Antibody Fv variants against the lipoprotein MAH_0816

This site on MAH_0816, a putative lipoprotein of Mycobacterium avium subsp. hominissuis, posed a problem of mixed chemistry. Its strands and loops placed aromatic and aliphatic side chains among acids and arginines, so a binder had to cover greasy surface while accommodating both charges. Every structure and outcome described here was computed, and none was measured.

Target sequence: CSSRSASAVSSTATVTVDGKDSTMHIVKCTQLEWYRMINIGSDFAGAKIVIDQRAHPVTAESVRIQNLNGFTGMYSRGGDGNADLRLSGDKFTITGTAHGYKADKPGDAATATFKIVTAC

Starting Fv: VH: EVQLVQSGAEVKKPGSSVKVSCKASGGTSGNYAISWVRQAPGQGLEWMGVILPVLGKTNYAQKFQGRVTITADESTSTAYMELSSLRSEDTAVYYCARTGDNVTPFMSWGQGTLVTVSS VL: NFMLTQPHSVSESPGKTVTISCTRSSGSIRKGPVQWYQQRPGSAPTTVIYENTKRPSGVPDRFSGSIDSSSNSASLTISGLKTEDEADYYCQSADFSAKERVFGGGTKLTVL

Folding the sequences together gives this model.
């Protein structure tokens, strides 16, 4: 696996939460050891993906969603939810379900579907 | 650059454990990894394992699996390596080494901690 | 897992050029970026080359790194050799499958 310097910008990423799209214009990709990290958007609204590059095919280790379509939550491999990662050329497509909460009912557990399309 | 300061030398009996600390100063808030590397007297460098504190991940070299535990306390910027069931061949200088933020090469090394295992 | 093999020792006179090899036993040398570390007696290692060919700030340009796929090896070349270059040198790469960093056995460089 190659190491890559931090990449500050890509032109767009799309994060869909429960069928509602958010288009993001900040995509930062970094590499640490055998993990690739993709940070989309901001700390206030965005997504963070950790990819385990040792797997064949490569897999999502975690997906964290922050305040998109009112949903905040995550998926981690081995935990509740799921994620499927497809790599086509430079494009990552990550789909699955995450567990968390909705902004209007933060004390209640919620599940959301997600689809993330991005590139480094 | 990040400076790493390790705990002092230790003398241990066979069968015991040692825990070496590695405190960082000058670091940033990015992702980084702390590896532990040892060097027996007159010998080469041997990688033992790694912690990625932000990701909450560890991995150990197969040789040390089951005997080594690497932890980190982000509130004090300190990493720890504990090696159990010590034997005389564990006598070595133990180094911590830190990557730069979101990069792979080790950019900082601690000064080393001599652990001597003898009866 | 793979091993990285270095010569045990090399020696050369001041002003000359030395090359230290680092041969990977299985899988391509290109599968993991190679770092080189210098360790002077009694001191912690320091990085002189990373990602095959890059120099950290402060490392003189007489230190260079290279990769040769045909011999499946990396090389550290030190030109204009100085007495202060006398040290042990270690190559290092990563094994993604094993999730390990792998060091070469080290090379003692003696400068007359």
């Amino acid at each position: 696996c190659s190491s890559r310097s931090a990449s500050a910008v890509s032109s767009t990423a799309t994060v869909t939460v429960d069928g509602k799209d958010s288009t993001m214009h900040i995509v930062k990709c970094t590499q640490l050891e055998w993990y690739r990290m993709i940070n989309i958007g901001s700390d206030f609204a965005g997504a963070k993906i950790v990819i385990d590059q040792r797997a064949h095919p490569v897999t999502a280790e975690s997906v964290r969603i922050q305040n998109l379509n009112g949903f905040t939550g995550m998926y981690s491999r081995g935990g509740d939810g799921n994620a499927d990662l497809r790599l086509s050329g430079d494009k990552f497509t990550i789909t699955g379900t995450a567990h968390g909460y909705k902004a209007d009912k933060p004390g209640d557990a919620a599940t959301a579907t997600f689809k993330i399309v991005t590139a480094c | 650059e990040v400076q790493l300061v390790q705990s002092g030398a230790e003398v241990k009996k066979p069968g015991s454990s040692v825990k070496v600390s590695c405190k960082a100063s000058g670091g940033t808030s990015g992702n980084y990894a702390i590896s532990w590397v040892r060097q027996a007297p007159g010998q080469g460098l041997e990688w033992m394992g790694v912690i990625l504190p932000v990701l909450g991940k560890t991995n150990y070299a197969q040789k040390f699996q089951g005997r080594v535990t690497i932890t980190a306390d982000e509130s004090t910027s300190t990493a720890y390596m504990e090696l159990s069931s010590l034997r005389s061949e564990d006598t070595a200088v133990y180094y911590c080494a830190r990557t730069g933020d979101n990069v792979t090469p080790f950019m900082s090394w601690g000064q080393g901690t001599l652990v001597t295992v003898s009866s | 897992n793979f091993m990285l093999t270095q010569p045990h020792s090399v020696s050369e006179s001041p002003g000359k050029t030395v090359t230290i090899s680092c041969t990977r036993s299985s899988g391509s040398i290109r599968k993991g970026p190679v770092q080189w570390y210098q360790q002077r007696p009694g001191s912690a290692p320091t990085t002189v080359i990373y990602e095959n060919t890059k120099r950290p700030s402060g490392v003189p340009d007489r230190f260079s790194g290279s990769i040769d796929s045909s011999s499946n090896s990396a090389s550290l070349t030190i030109s204009g050799l100085k007495t202060e270059d006398e040290a042990d040198y270690y190559c290092q790469s990563a094994d993604f499958s094993a999730k390990e960093r792998v060091f070469g056995g080290g090379t003692k460089l003696t400068v007359l």

Numbering is sequential along each chain and follows no antibody scheme. Binder residues are marked heavy or light, and all others belong to the target. Initially, CDR-H2 lay against L32, E33, W34, Y35 and M37, CDR-L3 met E33 and W34, and CDR-H3 reached T30.

1. The first mutant, light F96Y, added a hydroxyl to a CDR-L3 ring that rested on W34. It came out slightly behind the start in the prediction. The tyrosine touched Q31, E33 and W34, but the pose shifted, parting heavy L55 from target V50 and bringing heavy K57 near the like-charged R77. These costs may have outweighed the added contact.

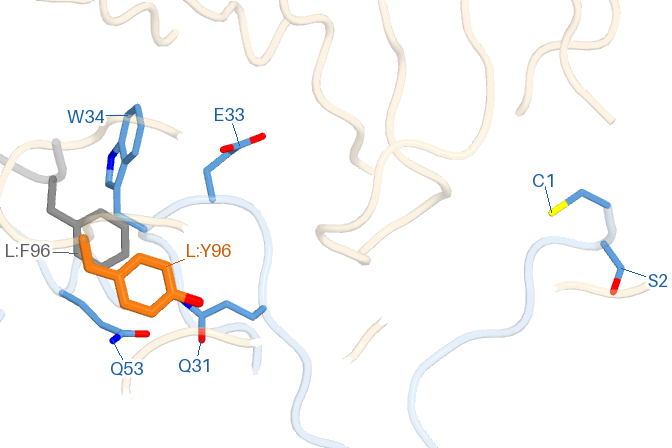
Light F96Y near target Q31, E33 and W34, with the old side chain gray, the new one orange and target residues blue. Each close-up shows one of several predicted models, with close polar atoms joined by dashes; the text follows the consensus of the predictions, so the two can differ.

2. Heavy D101E lengthened a CDR-H3 acid that had no steady target contact. The modelled interaction got much stronger, and this became the best design so far. The glutamate hydrogen-bonded to T30 and lay against T30 and M37, while heavy N102 gained hydrogen bonds to the Q31 backbone and heavy N59 bonded to W34. The extra methylene probably supplied the reach to seat the loop along the target strand.

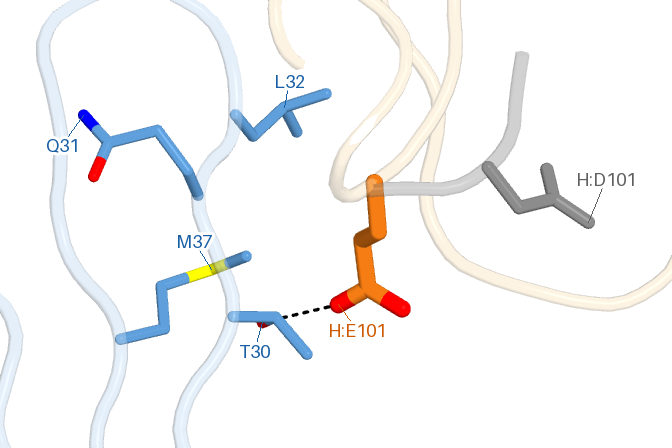
Heavy D101E with target T30, Q31 and M37, the old binder laid onto the new pose.

3. Light E100A + R101H changed two CDR-L3 residues, a glutamate that grazed W34 and an arginine salt-bridged to E33. The pair was computed to be slightly favorable and was carried forward. The histidine hydrogen-bonded to E33 and leaned on W34, and heavy T99 also bonded to E33, although heavy W47 and heavy N59 left W34. A compact polar ring may suit this acid and its aromatic neighbor, but neither swap was tested alone.

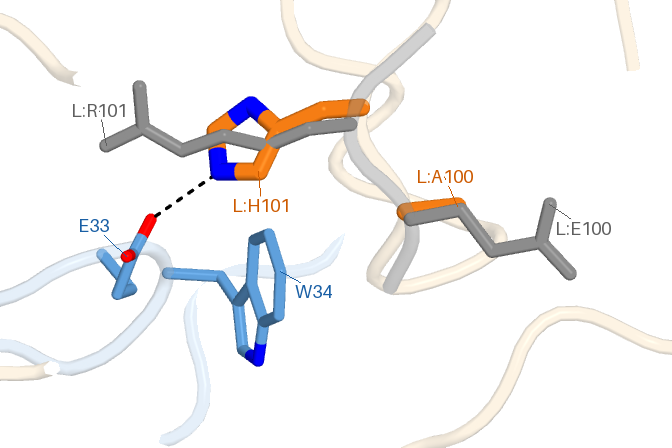
Light E100A + R101H beside target E33 and W34.

4. Heavy G100L + E101S was combined with light K99I. The CDR-H3 glycine had brushed Q31 and L32, and the glutamate had engaged T30 and M37. The CDR-L3 lysine had lain on W34 and paired with D52, close to R54 and R77. This mutant came out far behind in the prediction. It could not be placed reliably on the target, so its contacts were unknown. Losing two polar partners while crowding the glycine position was a plausible cause.

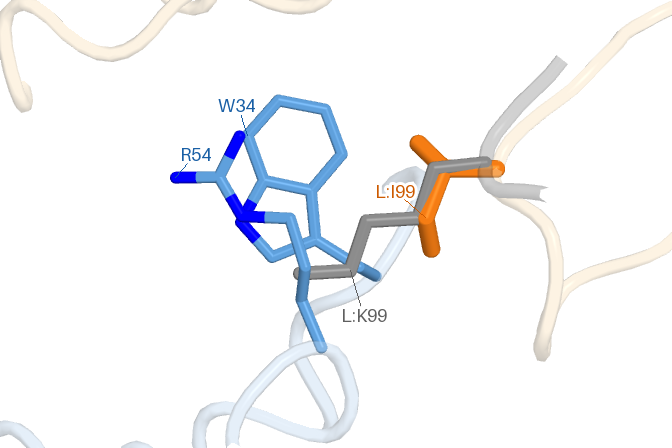
Light K99I with target W34 and R54, the old binder laid onto the new pose.

5. Heavy L55W + light P33R replaced a CDR-H2 leucine nestled against target Y35, M37 and V50, and a CDR-L1 proline with no regular partner. The modelled interaction got much weaker. The tryptophan kept M37 and V50 but lost Y35, the arginine only skimmed R4, and heavy T99 let go of E33. The indole may have been too bulky for this patch, though the proline swap could also have contributed.

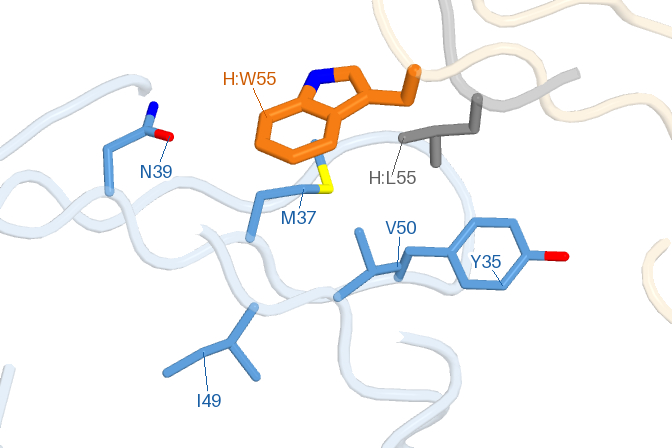
Heavy L55W among target Y35, M37, N39, I49 and V50.

6. Heavy K57E reversed the charge of a CDR-H2 lysine that lay along Y35 and formed a salt bridge with E61. The swap was computed to be unfavorable. The glutamate stayed on Y35 and hydrogen-bonded to W34 and Y35, but the bridge was gone. The new bonds apparently did not repay the loss of a positive partner for E61.

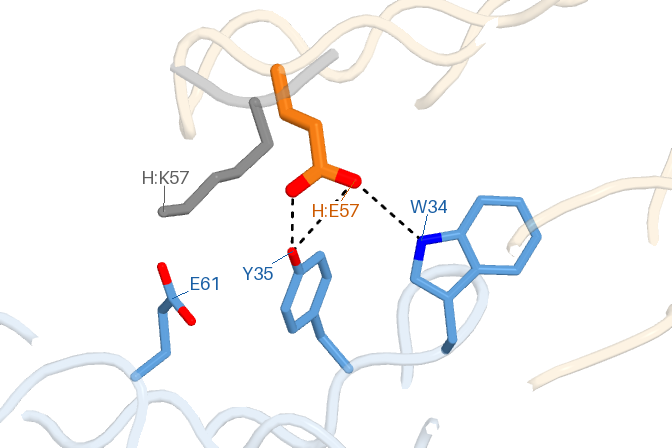
Heavy K57E beside target W34, Y35 and E61.

7. Heavy Y32H + L52I was joined by light N52Y. The CDR-H1 tyrosine had grazed L32, the CDR-H2 leucine had covered L32, E33 and Y35, and the CDR-L2 asparagine had lacked a steady contact. The mutant came out slightly behind in the prediction. Contacts at all three positions were unchanged, but the hydrogen bonds from heavy T99 to E33 and heavy E101 to T30 disappeared, suggesting an indirect effect on CDR-H3.

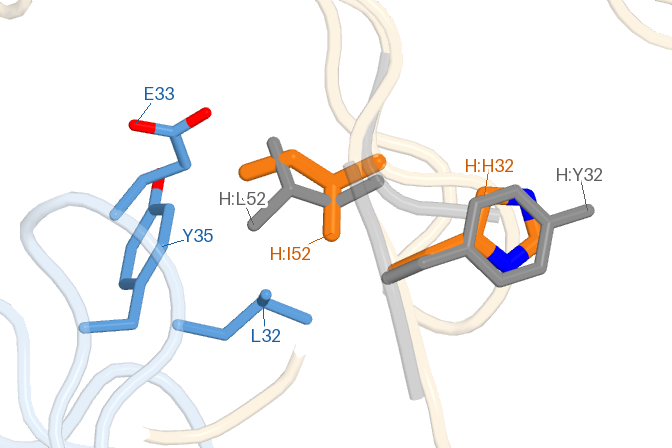
Heavy Y32H + L52I with target L32, E33 and Y35.

8. Heavy Y32H + L52I was then tried without the light swap, again replacing the tyrosine near L32 and the leucine over L32, E33 and Y35. It came out about level with the best design so far in the prediction and was not kept. Both positions retained their contacts, so isoleucine seemed an adequate substitute. Comparison with mutant 7 suggested a small cost for light N52Y in that combination.

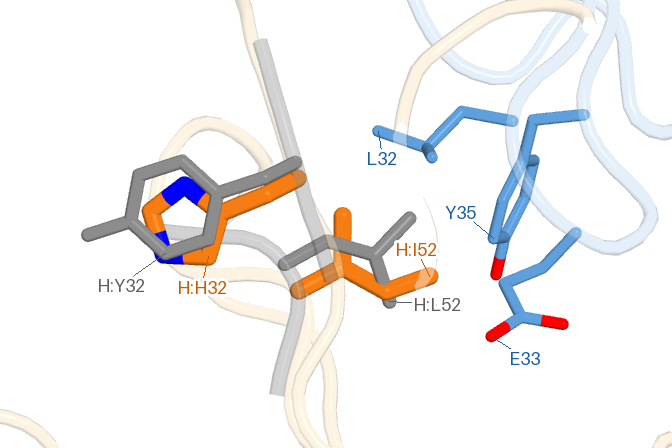
Heavy Y32H + L52I facing target L32, E33 and Y35.

9. Heavy Y32H + P105A came with light N52Y. The old tyrosine had only brushed L32, and neither the CDR-H3 proline nor the asparagine had touched the target consistently. The combination came out slightly ahead in the prediction and became the best design so far. The new residues added no contacts. Elsewhere, heavy N31 gained M37 and light F96 gained E33, while heavy E101 lost M37 and its hydrogen bond to T30. This exchange did not clearly explain the gain, though removing the proline may have let the loop relax.

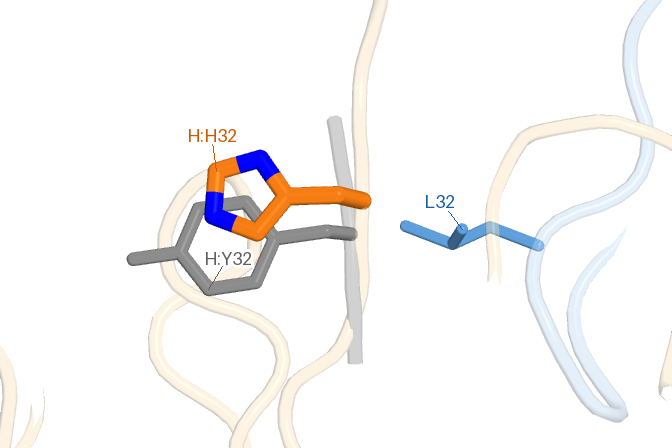
Heavy Y32H next to target L32.

10. Light K99D put an acid in place of the lysine that touched W34 and R54, hydrogen-bonded to Y35 and bridged to D52, near the positive charges of R54 and R77. The modelled interaction got weaker. The aspartate found no lasting partner, and heavy L55 slipped off target M37 and V50. The lysine's reach and pairing with D52 probably mattered more than any repulsion from the arginines.

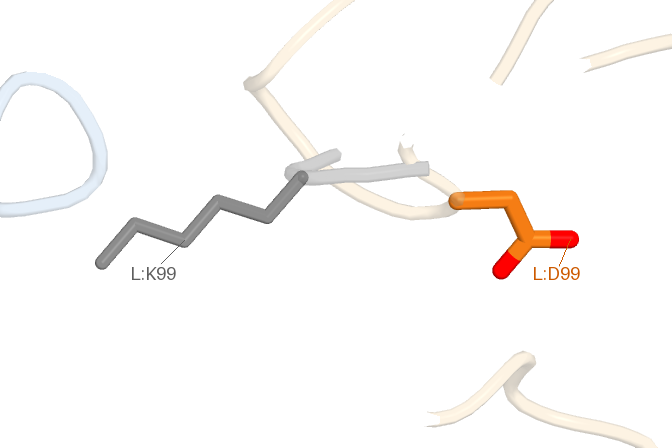
Light K99D, the old binder laid onto the new pose, with no target residue near enough to draw.

11. Light G32S + F96Y altered a CDR-L1 glycine without steady contacts and the phenylalanine that now lay on E33 and W34. The pair was computed to be unfavorable. The serine found no partner, while the tyrosine touched W34 and R54 but not E33. Replacing glycine might have restricted the backbone, although this mutant alone could not separate the swaps.

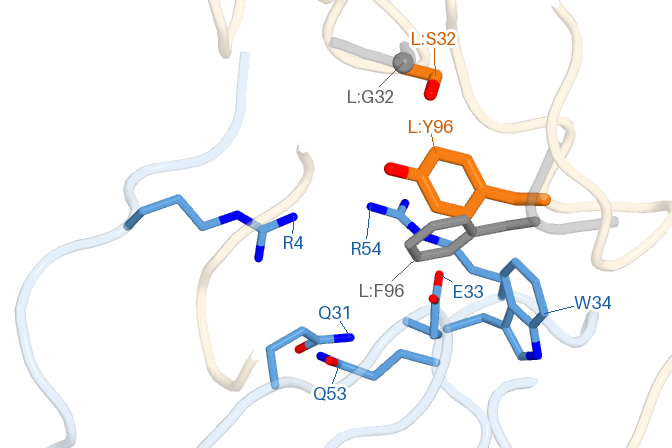
Light G32S + F96Y near target R4, E33, W34 and R54.

12. Light F96Q exchanged the ring on E33 and W34 for a flexible amide. It came out behind in the prediction. The glutamine held only W34, heavy N31 and heavy L55 lost M37, and light K99 lost its bond to Y35. The cost may have come from this wider loosening.

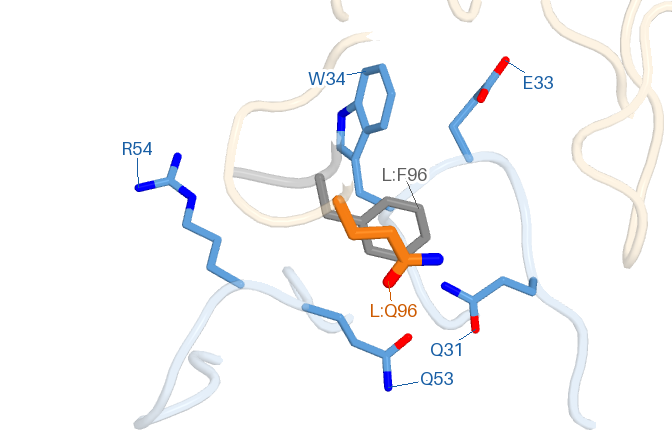
Light F96Q with target E33, W34 and R54.

13. Light F96Y was tried alone on the best design so far, where the phenylalanine touched E33 and W34. The modelled interaction stayed about the same, and the swap was not adopted. The tyrosine kept both contacts and added R54. Its effect therefore seemed to depend on background, and light G32S became the likelier source of the setback in mutant 11.

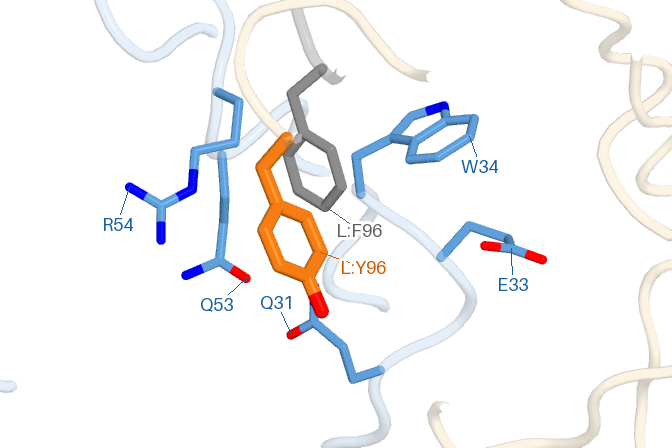
Light F96Y beside target E33, W34 and R54.

14. Light F96S + A100Q removed the same ring from E33 and W34 and enlarged an alanine that skimmed W34. The pair was computed to be roughly neutral and was not kept. The serine only grazed W34 and R54, and the glutamine grazed W34, but heavy N59 regained its packing and hydrogen bond there. That may have compensated for the ring, which was dispensable in this combination.

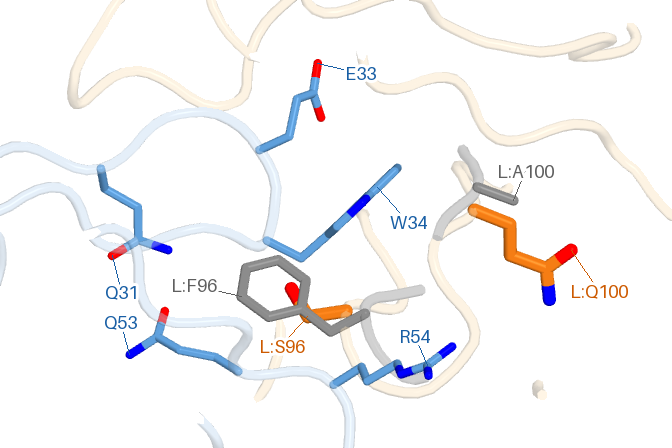
Light F96S + A100Q near target E33, W34 and R54.

15. Light A100V placed a branched side chain where alanine had brushed W34. The prediction was essentially unchanged, and alanine stayed. Valine made equally slight contact, suggesting that this position lay too far toward the rim for added bulk to help.

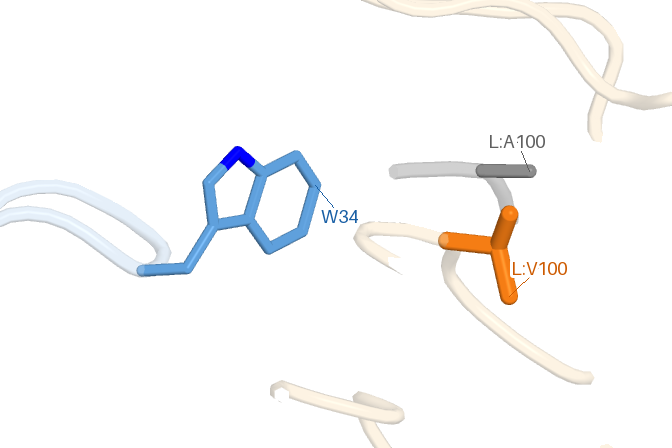
Light A100V next to target W34.

16. Heavy V50Y + G100W introduced large aromatics at a CDR-H2 valine resting on W34 and the CDR-H3 glycine skirting Q31 and L32. The pair was computed to be strongly unfavorable. The tyrosine touched E33 and W34 and hydrogen-bonded to W34, while the tryptophan hardly engaged the target. Heavy N31 and heavy L55 lost M37, and heavy K57 lost Y35, so bulk at either position may have displaced existing packing.

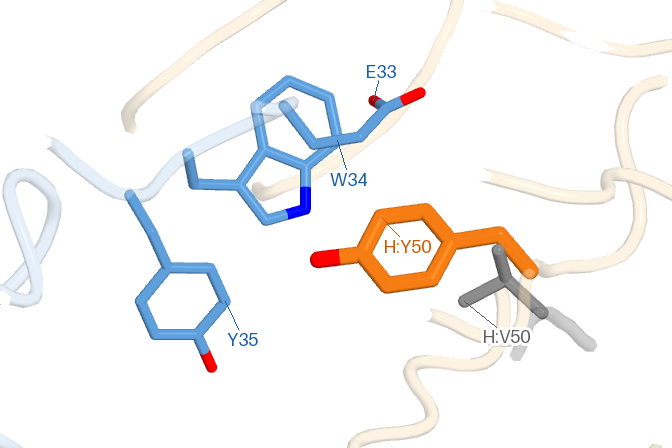
Heavy V50Y with target E33, W34 and Y35.

The best design overall was mutant 9, carrying heavy Y32H + D101E + P105A and light N52Y + E100A + R101H. It came out far ahead of the start in the prediction, with a confidently modelled interface.

Final Fv: VH: EVQLVQSGAEVKKPGSSVKVSCKASGGTSGNHAISWVRQAPGQGLEWMGVILPVLGKTNYAQKFQGRVTITADESTSTAYMELSSLRSEDTAVYYCARTGENVTAFMSWGQGTLVTVSS VL: NFMLTQPHSVSESPGKTVTISCTRSSGSIRKGPVQWYQQRPGSAPTTVIYEYTKRPSGVPDRFSGSIDSSSNSASLTISGLKTEDEADYYCQSADFSAKAHVFGGGTKLTVL

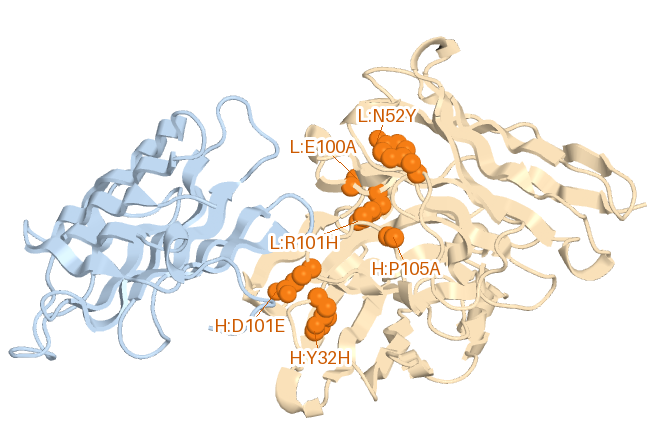
The whole final complex, with the target pale blue, the binder pale orange and side chains that differ from the start as orange spheres.

The predictions favored a binder that followed the target from T30 to M37. Glutamate at heavy 101, reaching T30, gave the one large gain, with heavy N102 bonding to the Q31 backbone beside it. Medium aliphatic side chains at heavy 50, 52 and 55 covered the hydrophobic surface, and lysines at heavy 57 and light 99 paired with E61 and D52. Heavy T99 and light H101 gave E33 polar partners. Phenylalanine at light 96 covered E33 and W34, and its replacements were neutral at best. The predictions argued against acids at either lysine position and against combinations that put bulky residues at heavy 50, 55 or 100, although those enlargements were never tested singly.